Mutations in a nanobody designed against prefoldin subunit beta

The target is prefoldin subunit beta from the TACK group of archaea, part of a molecular chaperone. The site is mostly helical, with hydrophobic side chains among charged ones, and extends onto neighbouring strands.

Target sequence: MSYVEAKYRELLEEIESTRLRIAEFTAELQGIEEALSRLENLPDDAVLYERAGHIYVRRTKEETLIDLKARRNMLSSLIEELKKKENRARTELKQLVESVKAGEAGA

Starting nanobody sequence: QVQLVESGGGLVQPGGRLRLSCAASGFTSSIILMQWYRQSPGTERELVAAILTLNGKTDYGDSVKGRFTISRDNAKTTVYLEMNSLKPEDTATYYCSAWGHGIDYWGRGTQVTVSS

The predicted pose of the binder on its target:
């Protein structure tokens, strides 16, 4: 397998795997946003239950809001970082294709 | 199934330091976020620190910023909490937590007592 063929395949695999991770984490973020929206409709003294494996653990509204907002912020940052990674891989792929075409035209 | 085991708690004087460890095992590749929480008797759990497993980005509760550091062993599934400049109000049970795909996993906790 030539260097160019190997690099081309490597970049395609990176783009695809990164797109799948972005989709997965975006769905997780959407679930967090929906939970935050529903919590806003509850009384401040509402008692909530969080799934912890096979059991449910009691949580306060305030405790749950703090946790979900922290997760939203960190997950949003991760998604942005992955989008940048995808863009860099797509740029490298474009440059690789253009360099091959330029070499063919010069020949 | 993820399993979490904390260690490193103990009795320390004010101004002291401790390092907590959380060893994770099981299907840890599904874990997006690892966290330290703490809880004193009669209070709710407080988020202390968090770290993203993929890129190592961290965040801290306001009460521990600048004093505590969360880190992760890149080759292993162990998370650490370095606690410096400890105060009596840091006395609590410290819990390791892992989150991914809508599931939270919890350790049993390790006791930290800051007293002269």
């Amino acid at each position: 397998m030539s260097y160019v063929e190997a690099k081309y395949r490597e970049l395609l695999e990176e783009i695809e795997s990164t797109r799948l991770r972005i989709a997965e984490f975006t769905a997780e973020l959407q679930g967090i946003e929906e939970a935050l929206s529903r919590l806003e409709n509850l009384p401040d003294d509402a008692v909530l239950y969080e799934r912890a494996g096979h059991i449910y653990v009691r949580r306060t509204k305030e405790e749950t809001l703090i946790d979900l907002k922290a997760r939203r912020n960190m997950l949003s940052s991760l998604i942005e970082e992955l989008k940048k990674k995808e863009n860099r891989a797509r740029t490298e792929l474009k440059q690789l294709v253009e360099s091959v075409k330029a070499g063919e035209a010069g020949a | 199934q993820v399993q979490l085991v904390e260690s490193g708690g103990g009795l320390v004087q004010p101004g002291g330091r401790l390092r907590l460890s959380c060893a994770a095992s099981g299907f840890t590749s599904s874990i997006i976020l690892m966290q330290w929480y703490r809880q004193s008797p009669g209070t709710e759990r407080e988020l202390v620190a968090a770290i993203l497993t993929l890129n190592g980005k961290t965040d801290y509760g306001d009460s521990v910023k600048g004093r505590f550091t969360i880190s992760r062993d890149n080759a292993k599934t162990t998370v650490y909490l370095e606690m410096n400049s400890l105060k009596p109000e840091d006395t609590a049970t410290y819990y390791c937590s892992a989150w991914g795909h809508g599931i939270d996993y919890w350790g049993r906790g390790t006791q930290v007592t800051v007293s002269s």

All structures and outcomes here are computed rather than measured, and real binding may differ. Numbering runs sequentially along each chain, without an antibody scheme. Every mutation is made in the binder, and each step is compared with the parent sequence, the best design up to that point.

Step 1 changes Trp99 to Arg and His101 to Phe in CDR3, which weakens predicted affinity. In the parent, Trp99 rests against target Ile32 and Arg71, while His101 hydrogen bonds to target Glu24 and Glu28. The variant cannot be placed reliably. A positive charge beside target Arg71 and the removal of histidine's polar ring are both plausible costs.

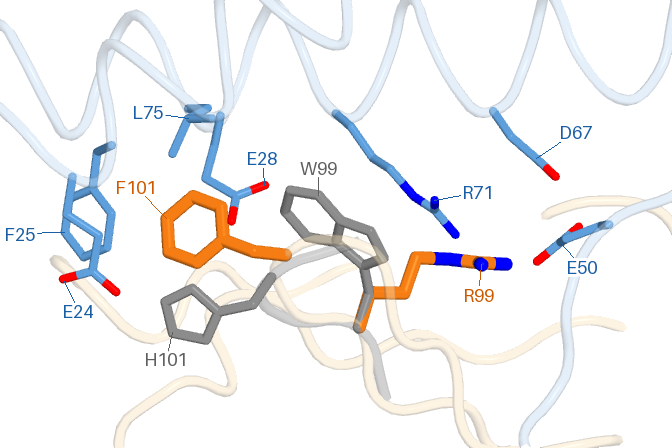
Trp99 to Arg and His101 to Phe, overlaid on the parent pose near target Glu24, Glu28 and Arg71, with old side chains gray, new ones orange and target residues blue. Throughout, dashed lines are the polar contacts of just the one model drawn; the description keeps to bonds found in a majority of the models.

In step 2, with Ile51 to Ala and Trp99 to Asp in place, the binder is predicted to underperform the parent sequence. Ile51, in CDR2, only grazes target Met74, and the variant's own contacts are uncertain. As in step 1, losing the broad tryptophan ring may matter, though neither step isolates it.

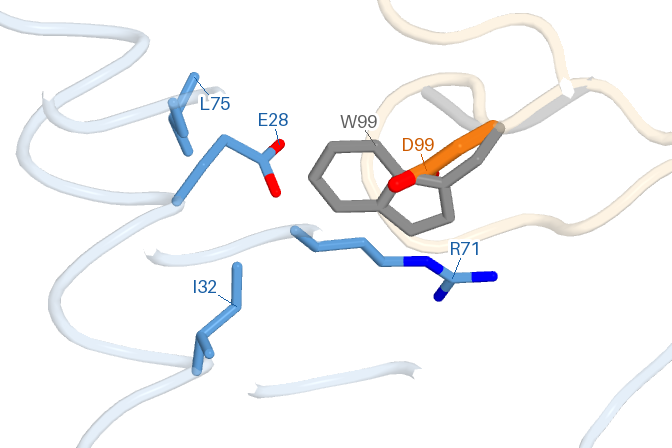
Trp99 to Asp, overlaid on the parent pose beside target Ile32, Arg71 and Leu75.

Step 3 tries Asp104 to Gly in CDR3; modelled binding holds steady. Asp104 forms a salt bridge with target Arg71 but lies near the like charge of target Glu50. Glycine gives up both and makes a backbone hydrogen bond to target Arg51, against which binder Ile103 now packs. These effects may roughly cancel, and the parent is retained.

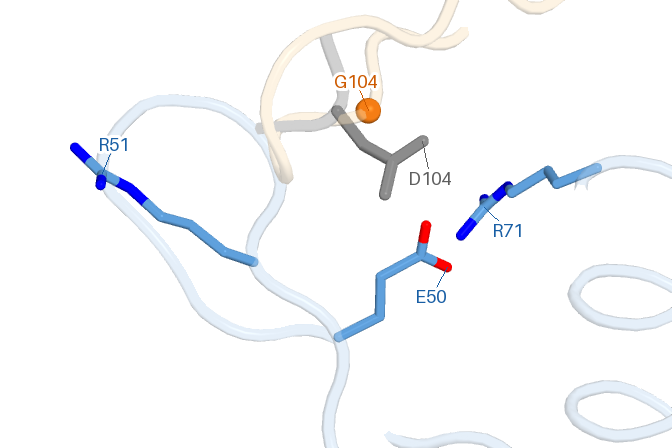
Asp104 to Gly, with target Glu50, Arg51 and Arg71.

The step 4 variant, Gln35 to Glu with Asp104 to Trp, is expected to engage the target less strongly than the parent. Gln35, in CDR1, brushes target Arg71, and no dependable pose emerges for the variant. Tryptophan cannot keep the salt bridge, but glycine lost it without harm, so added bulk or the new charge at position 35 is a likelier cause.

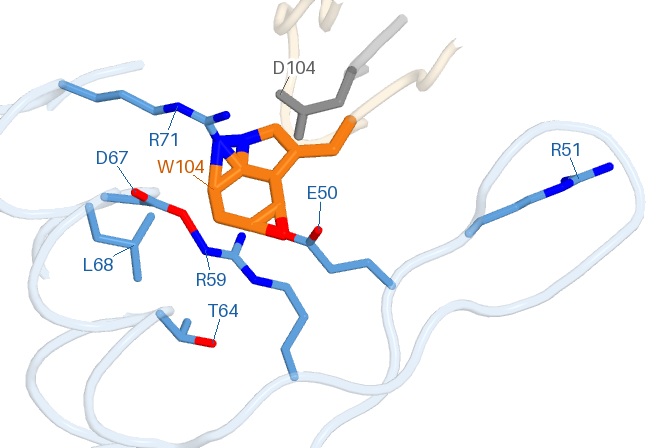
Asp104 to Trp, with target Glu50, Arg59, Asp67 and Arg71.

The predicted outcome of step 5, Leu54 to Phe and Asn55 to Arg in CDR2, is a loss of binding. Leu54 lies against target Leu78, and Asn55 hydrogen bonds to target Glu81. Although arginine could in principle pair with that glutamate, the variant has no trustworthy placement. The larger side chains may fit this surface poorly.

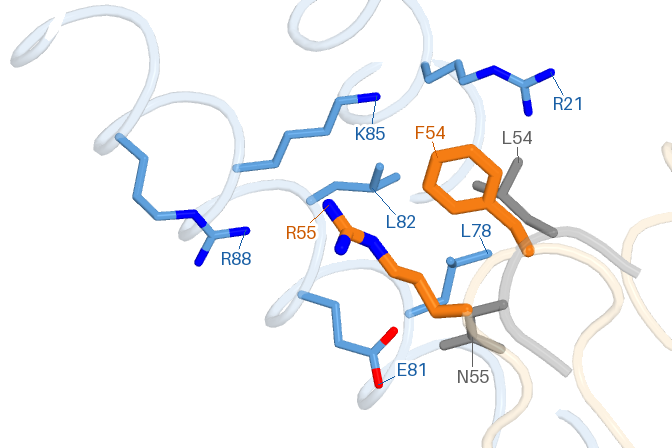
Leu54 to Phe and Asn55 to Arg, with target Leu78, Glu81, Leu82 and Lys85.

Step 6 changes Leu52 to Phe and Asp59 to Glu, also in CDR2, which lowers computed affinity. Both original residues sit against target Met74, and Leu52 also meets target Leu78. Both replacements are larger, so crowding is possible, but the variant's geometry is too uncertain to show it.

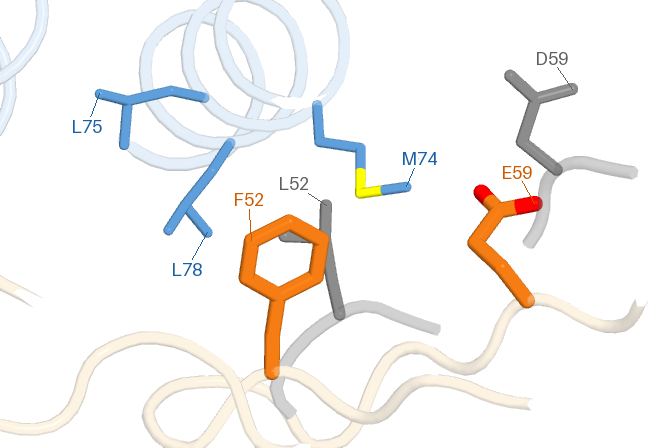
Leu52 to Phe and Asp59 to Glu, with target Met74, Leu75 and Leu78.

In step 7, with Leu33 to Met and His101 to Arg in place, the binder is predicted to outperform the parent sequence. In CDR1, Met33 keeps leucine's contact with target Met74 and also reaches target Arg71. Arg101 trades histidine's side-chain hydrogen bonds for a salt bridge with target Glu24, preserving the backbone hydrogen bond to target Glu28. Wider packing, a positive charge facing an acidic patch, or both could explain the gain. Both mutations are carried forward.

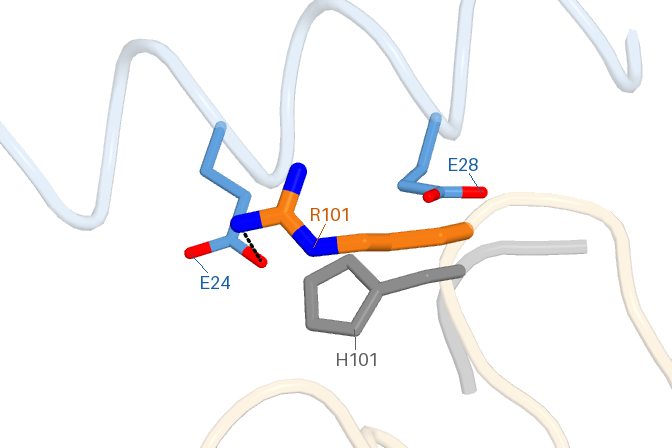
His101 to Arg, with target Glu24 and Glu28.

Step 8 tries Leu54 to Val; modelled binding drops. In the current parent, Leu54 spans target Arg21, Phe25, Leu78 and Leu82, whereas valine reaches only Phe25 and Leu78 of that group. The shorter side chain probably covers too little of this largely hydrophobic patch, and leucine stays.

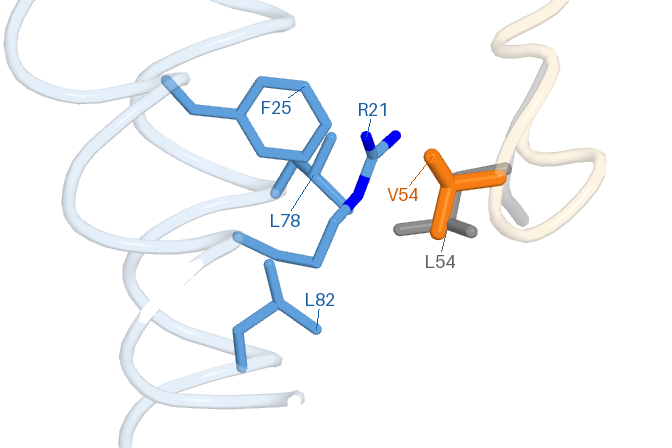
Leu54 to Val, with target Arg21, Phe25, Leu78 and Leu82.

The step 9 variant, Gln35 to Leu, is expected to engage the target more strongly than the parent. Gln35 by now hydrogen bonds to target Arg71, while leucine makes only glancing contact with it, so the contacts do not explain the gain. One possibility is that a nonpolar side chain is easier to shield from water here. Leu35 joins the parent sequence.

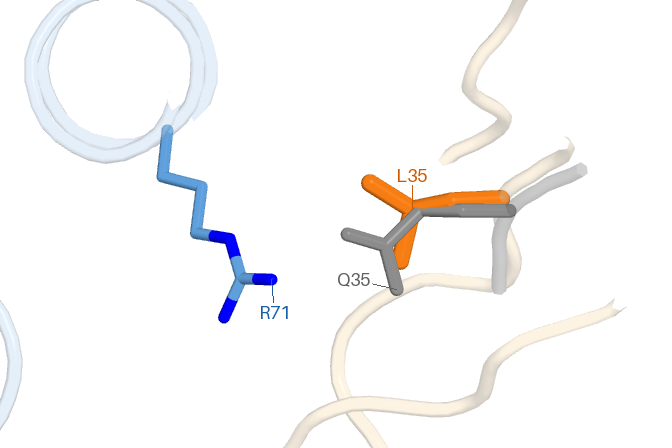
Gln35 to Leu, with target Arg71.

The predicted outcome of step 10, Met33 to Asp and Ile51 to Glu, is a large loss of binding. Met33 packs against target Arg71 and Met74, Ile51 lies at the margin of the latter, and the variant finds no convincing pose. The acids may forfeit nonpolar packing or disturb the binder's own fold.

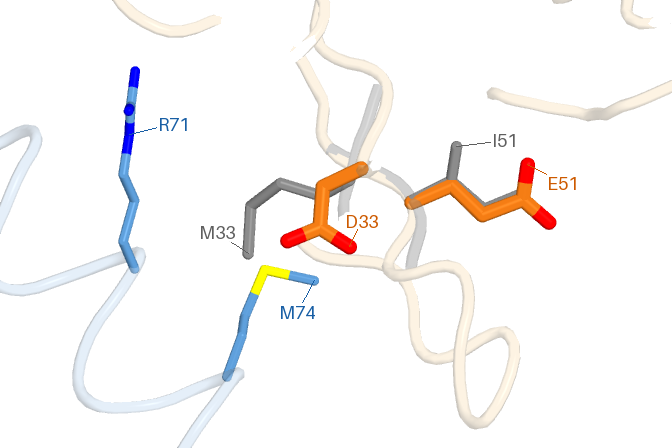
Met33 to Asp and Ile51 to Glu, overlaid on the parent pose beside target Arg71 and Met74.

Step 11 changes Asn55 to Leu, which weakens predicted affinity. Leucine touches target Leu78 and Glu81 but cannot reproduce asparagine's hydrogen bond to the glutamate. Neighbouring binder Leu54 also loses contact with target Leu82. This suggests that a small hydrogen bond donor suits the polar edge of the patch, and Asn55 is kept.

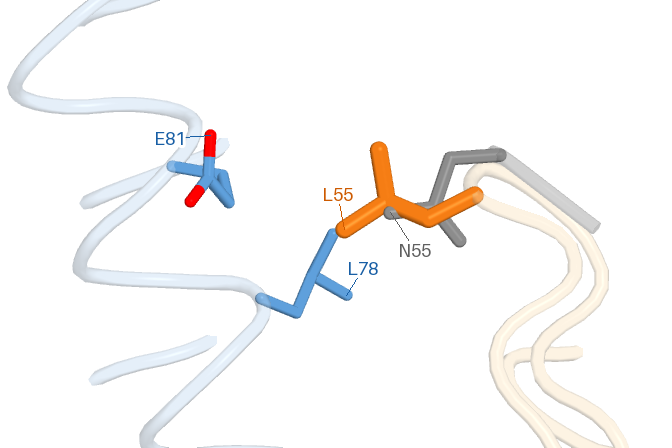
Asn55 to Leu, with target Leu78 and Glu81.

In step 12, with Thr58 to Ala in CDR2 and Ile103 to Arg in CDR3, the binder is predicted to outperform the parent sequence. Position 58 only skims target Met74 before and after, and position 103 has no consistent partner in either form. Elsewhere, binder framework Glu44 gains a salt bridge with target Arg59, and binder Leu54 picks up contact with target Arg21. The benefit seems indirect and cannot be assigned to either mutation. Both are carried forward.

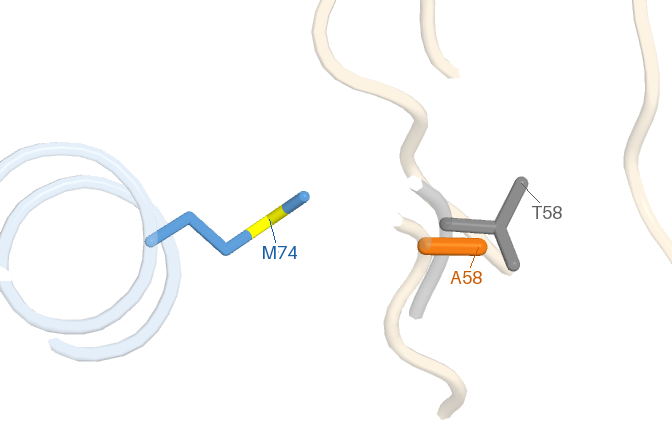
Thr58 to Ala, with target Met74.

Step 13 tries Met33 to Trp and Leu54 to Glu; modelled binding drops sharply. In the parent, Met33 lies against target Arg71 and Met74, and Leu54 against target Arg21, Leu78 and Leu82. The new contacts cannot be resolved, but tryptophan may be too bulky, and glutamate is probably a poor partner for the target's leucines.

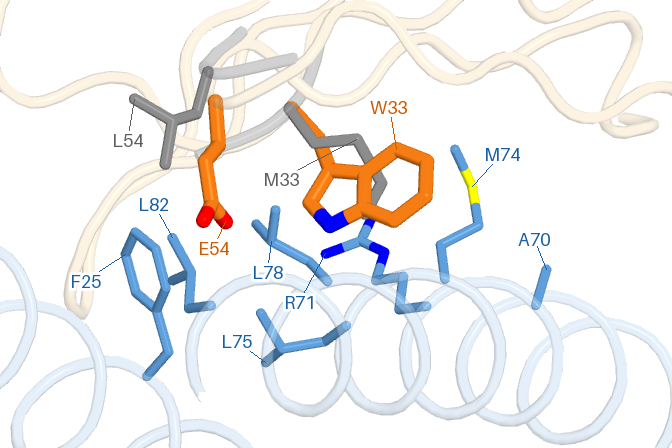
Met33 to Trp and Leu54 to Glu, overlaid on the parent pose beside target Arg71, Met74, Leu78 and Leu82.

The step 14 variant, Leu35 to Tyr with Asp104 to Glu, is expected to engage the target far less strongly than the parent. Tyr35 gains a hydrogen bond to target Arg71. Glu104 forms salt bridges with target Arg59 and Arg71 but approaches the like charges of target Glu50 and Asp67. Meanwhile, binder Tyr37 loses its hydrogen bond to target Arg71, and binder Glu44 loses its salt bridge to target Arg59 and its packing with target Thr60. The new side chains may be competing with the framework for the same arginines.

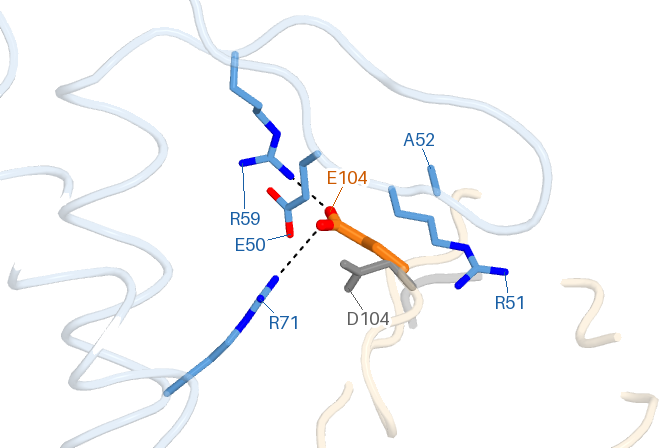
Asp104 to Glu, with target Glu50, Arg59 and Arg71.

The predicted outcome of step 15, Leu52 to Ile and Arg101 to Tyr, is a loss of binding. Isoleucine preserves the contacts with target Met74 and Leu78. Tyrosine lies against target Glu24 and Glu28, replacing the salt bridge to the former with a hydrogen bond, and binder Glu44 no longer pairs with target Arg59. Reduced charge pairing is a plausible cause, although isoleucine's different shape may contribute.

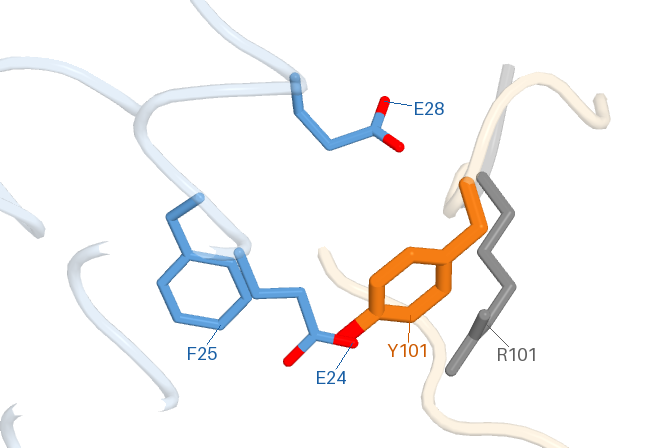
Arg101 to Tyr, with target Glu24, Phe25 and Glu28.

Step 16 changes binder Ile32 to Leu and Leu35 to Gln in CDR1, which greatly weakens computed affinity. Local contacts reveal little, since position 32 still meets target Phe25 and Glu28, and position 35 still grazes target Arg71. However, binder Tyr37, Glu44 and Gly102 lose their polar links to target Arg71, Arg59 and Glu28, respectively. This suggests a shift in how the whole binder sits.

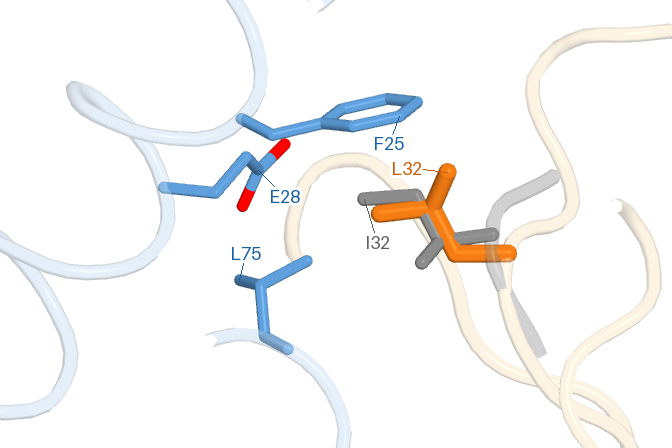
Binder Ile32 to Leu, with target Phe25, Glu28 and Leu75.

In step 17, with Leu35 to Asp in place, the binder is predicted to fall far below the parent sequence. Leucine has only marginal contact with target Arg71, and the variant yields no reliable pose. A nearby opposite charge apparently does not repay the cost of putting an acid here, in keeping with a preference for a nonpolar residue.

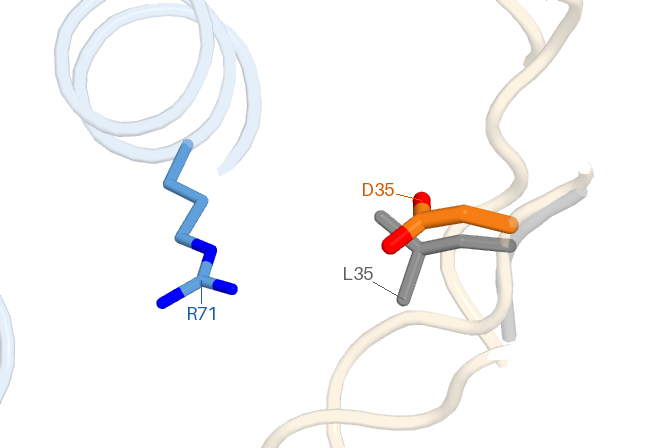
Leu35 to Asp, with target Arg71.

Step 18 tries Arg101 to His and Asp104 to Thr; modelled binding drops. Their salt bridges to target Glu24 and Arg71 disappear, though His101 keeps the backbone hydrogen bond to target Glu28. Binder Gly102 loses its own bond to that residue, and binder Glu44 gives up its pairing with target Arg59 and nears the like charge of target Glu62. Since position 104 tolerated glycine earlier, losing Arg101 may matter more, but the two mutations are not separated.

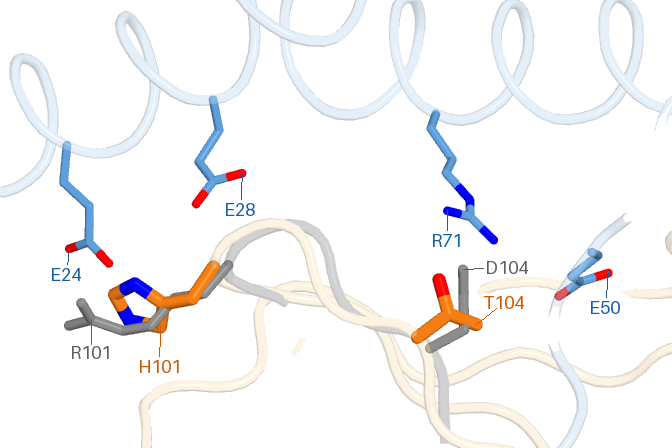
Arg101 to His and Asp104 to Thr, with target Glu24, Glu28, Glu50 and Arg71.

The best design overall is that of step 12, carrying Leu33 to Met, Gln35 to Leu, Thr58 to Ala, His101 to Arg and Ile103 to Arg. It is predicted to bind far better than the starting nanobody, with moderate confidence in the modelled interface.

Final sequence: QVQLVESGGGLVQPGGRLRLSCAASGFTSSIIMMLWYRQSPGTERELVAAILTLNGKADYGDSVKGRFTISRDNAKTTVYLEMNSLKPEDTATYYCSAWGRGRDYWGRGTQVTVSS

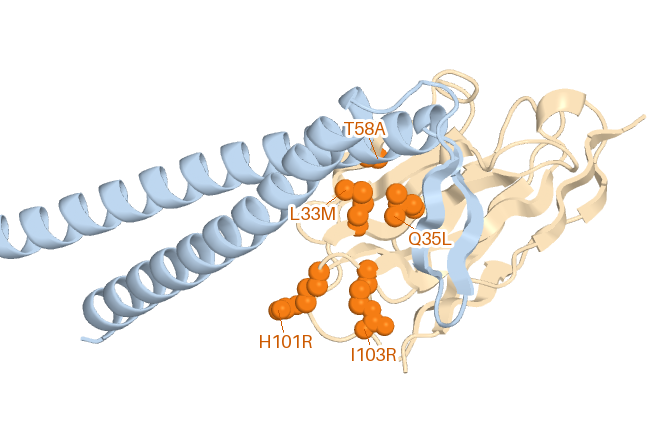
The whole final complex, with the target pale blue, the binder pale orange and side chains that differ from the start as orange spheres.

Against this target, the predictions favor nonpolar packing bordered by matched polar contacts. Medium-sized hydrophobic side chains at binder positions 32, 33, 52 and 54 cover target Phe25, Met74, Leu78 and Leu82, while binder Trp99 lies across target Ile32, Arg71 and Leu75. Leucine is the favored residue among those tried at binder position 35, despite its slight contact. Around this core, the predictions favor a positive charge at binder position 101 facing target Glu24 and a small hydrogen bond donor at position 55 facing target Glu81. They also favor preserving the framework links from Tyr37 to target Asp67 and Arg71 and from Glu44 to target Arg59. Binder position 104 accepted either aspartate or glycine in the starting design.

The clearest changes to avoid in the binder are an acid at position 35, a shorter side chain at 54 and leucine in place of Asn55. Replacing Trp99, or putting acids or bulky aromatics into the aliphatic contact positions, is also disfavored in the predictions, although that evidence comes only from paired mutations.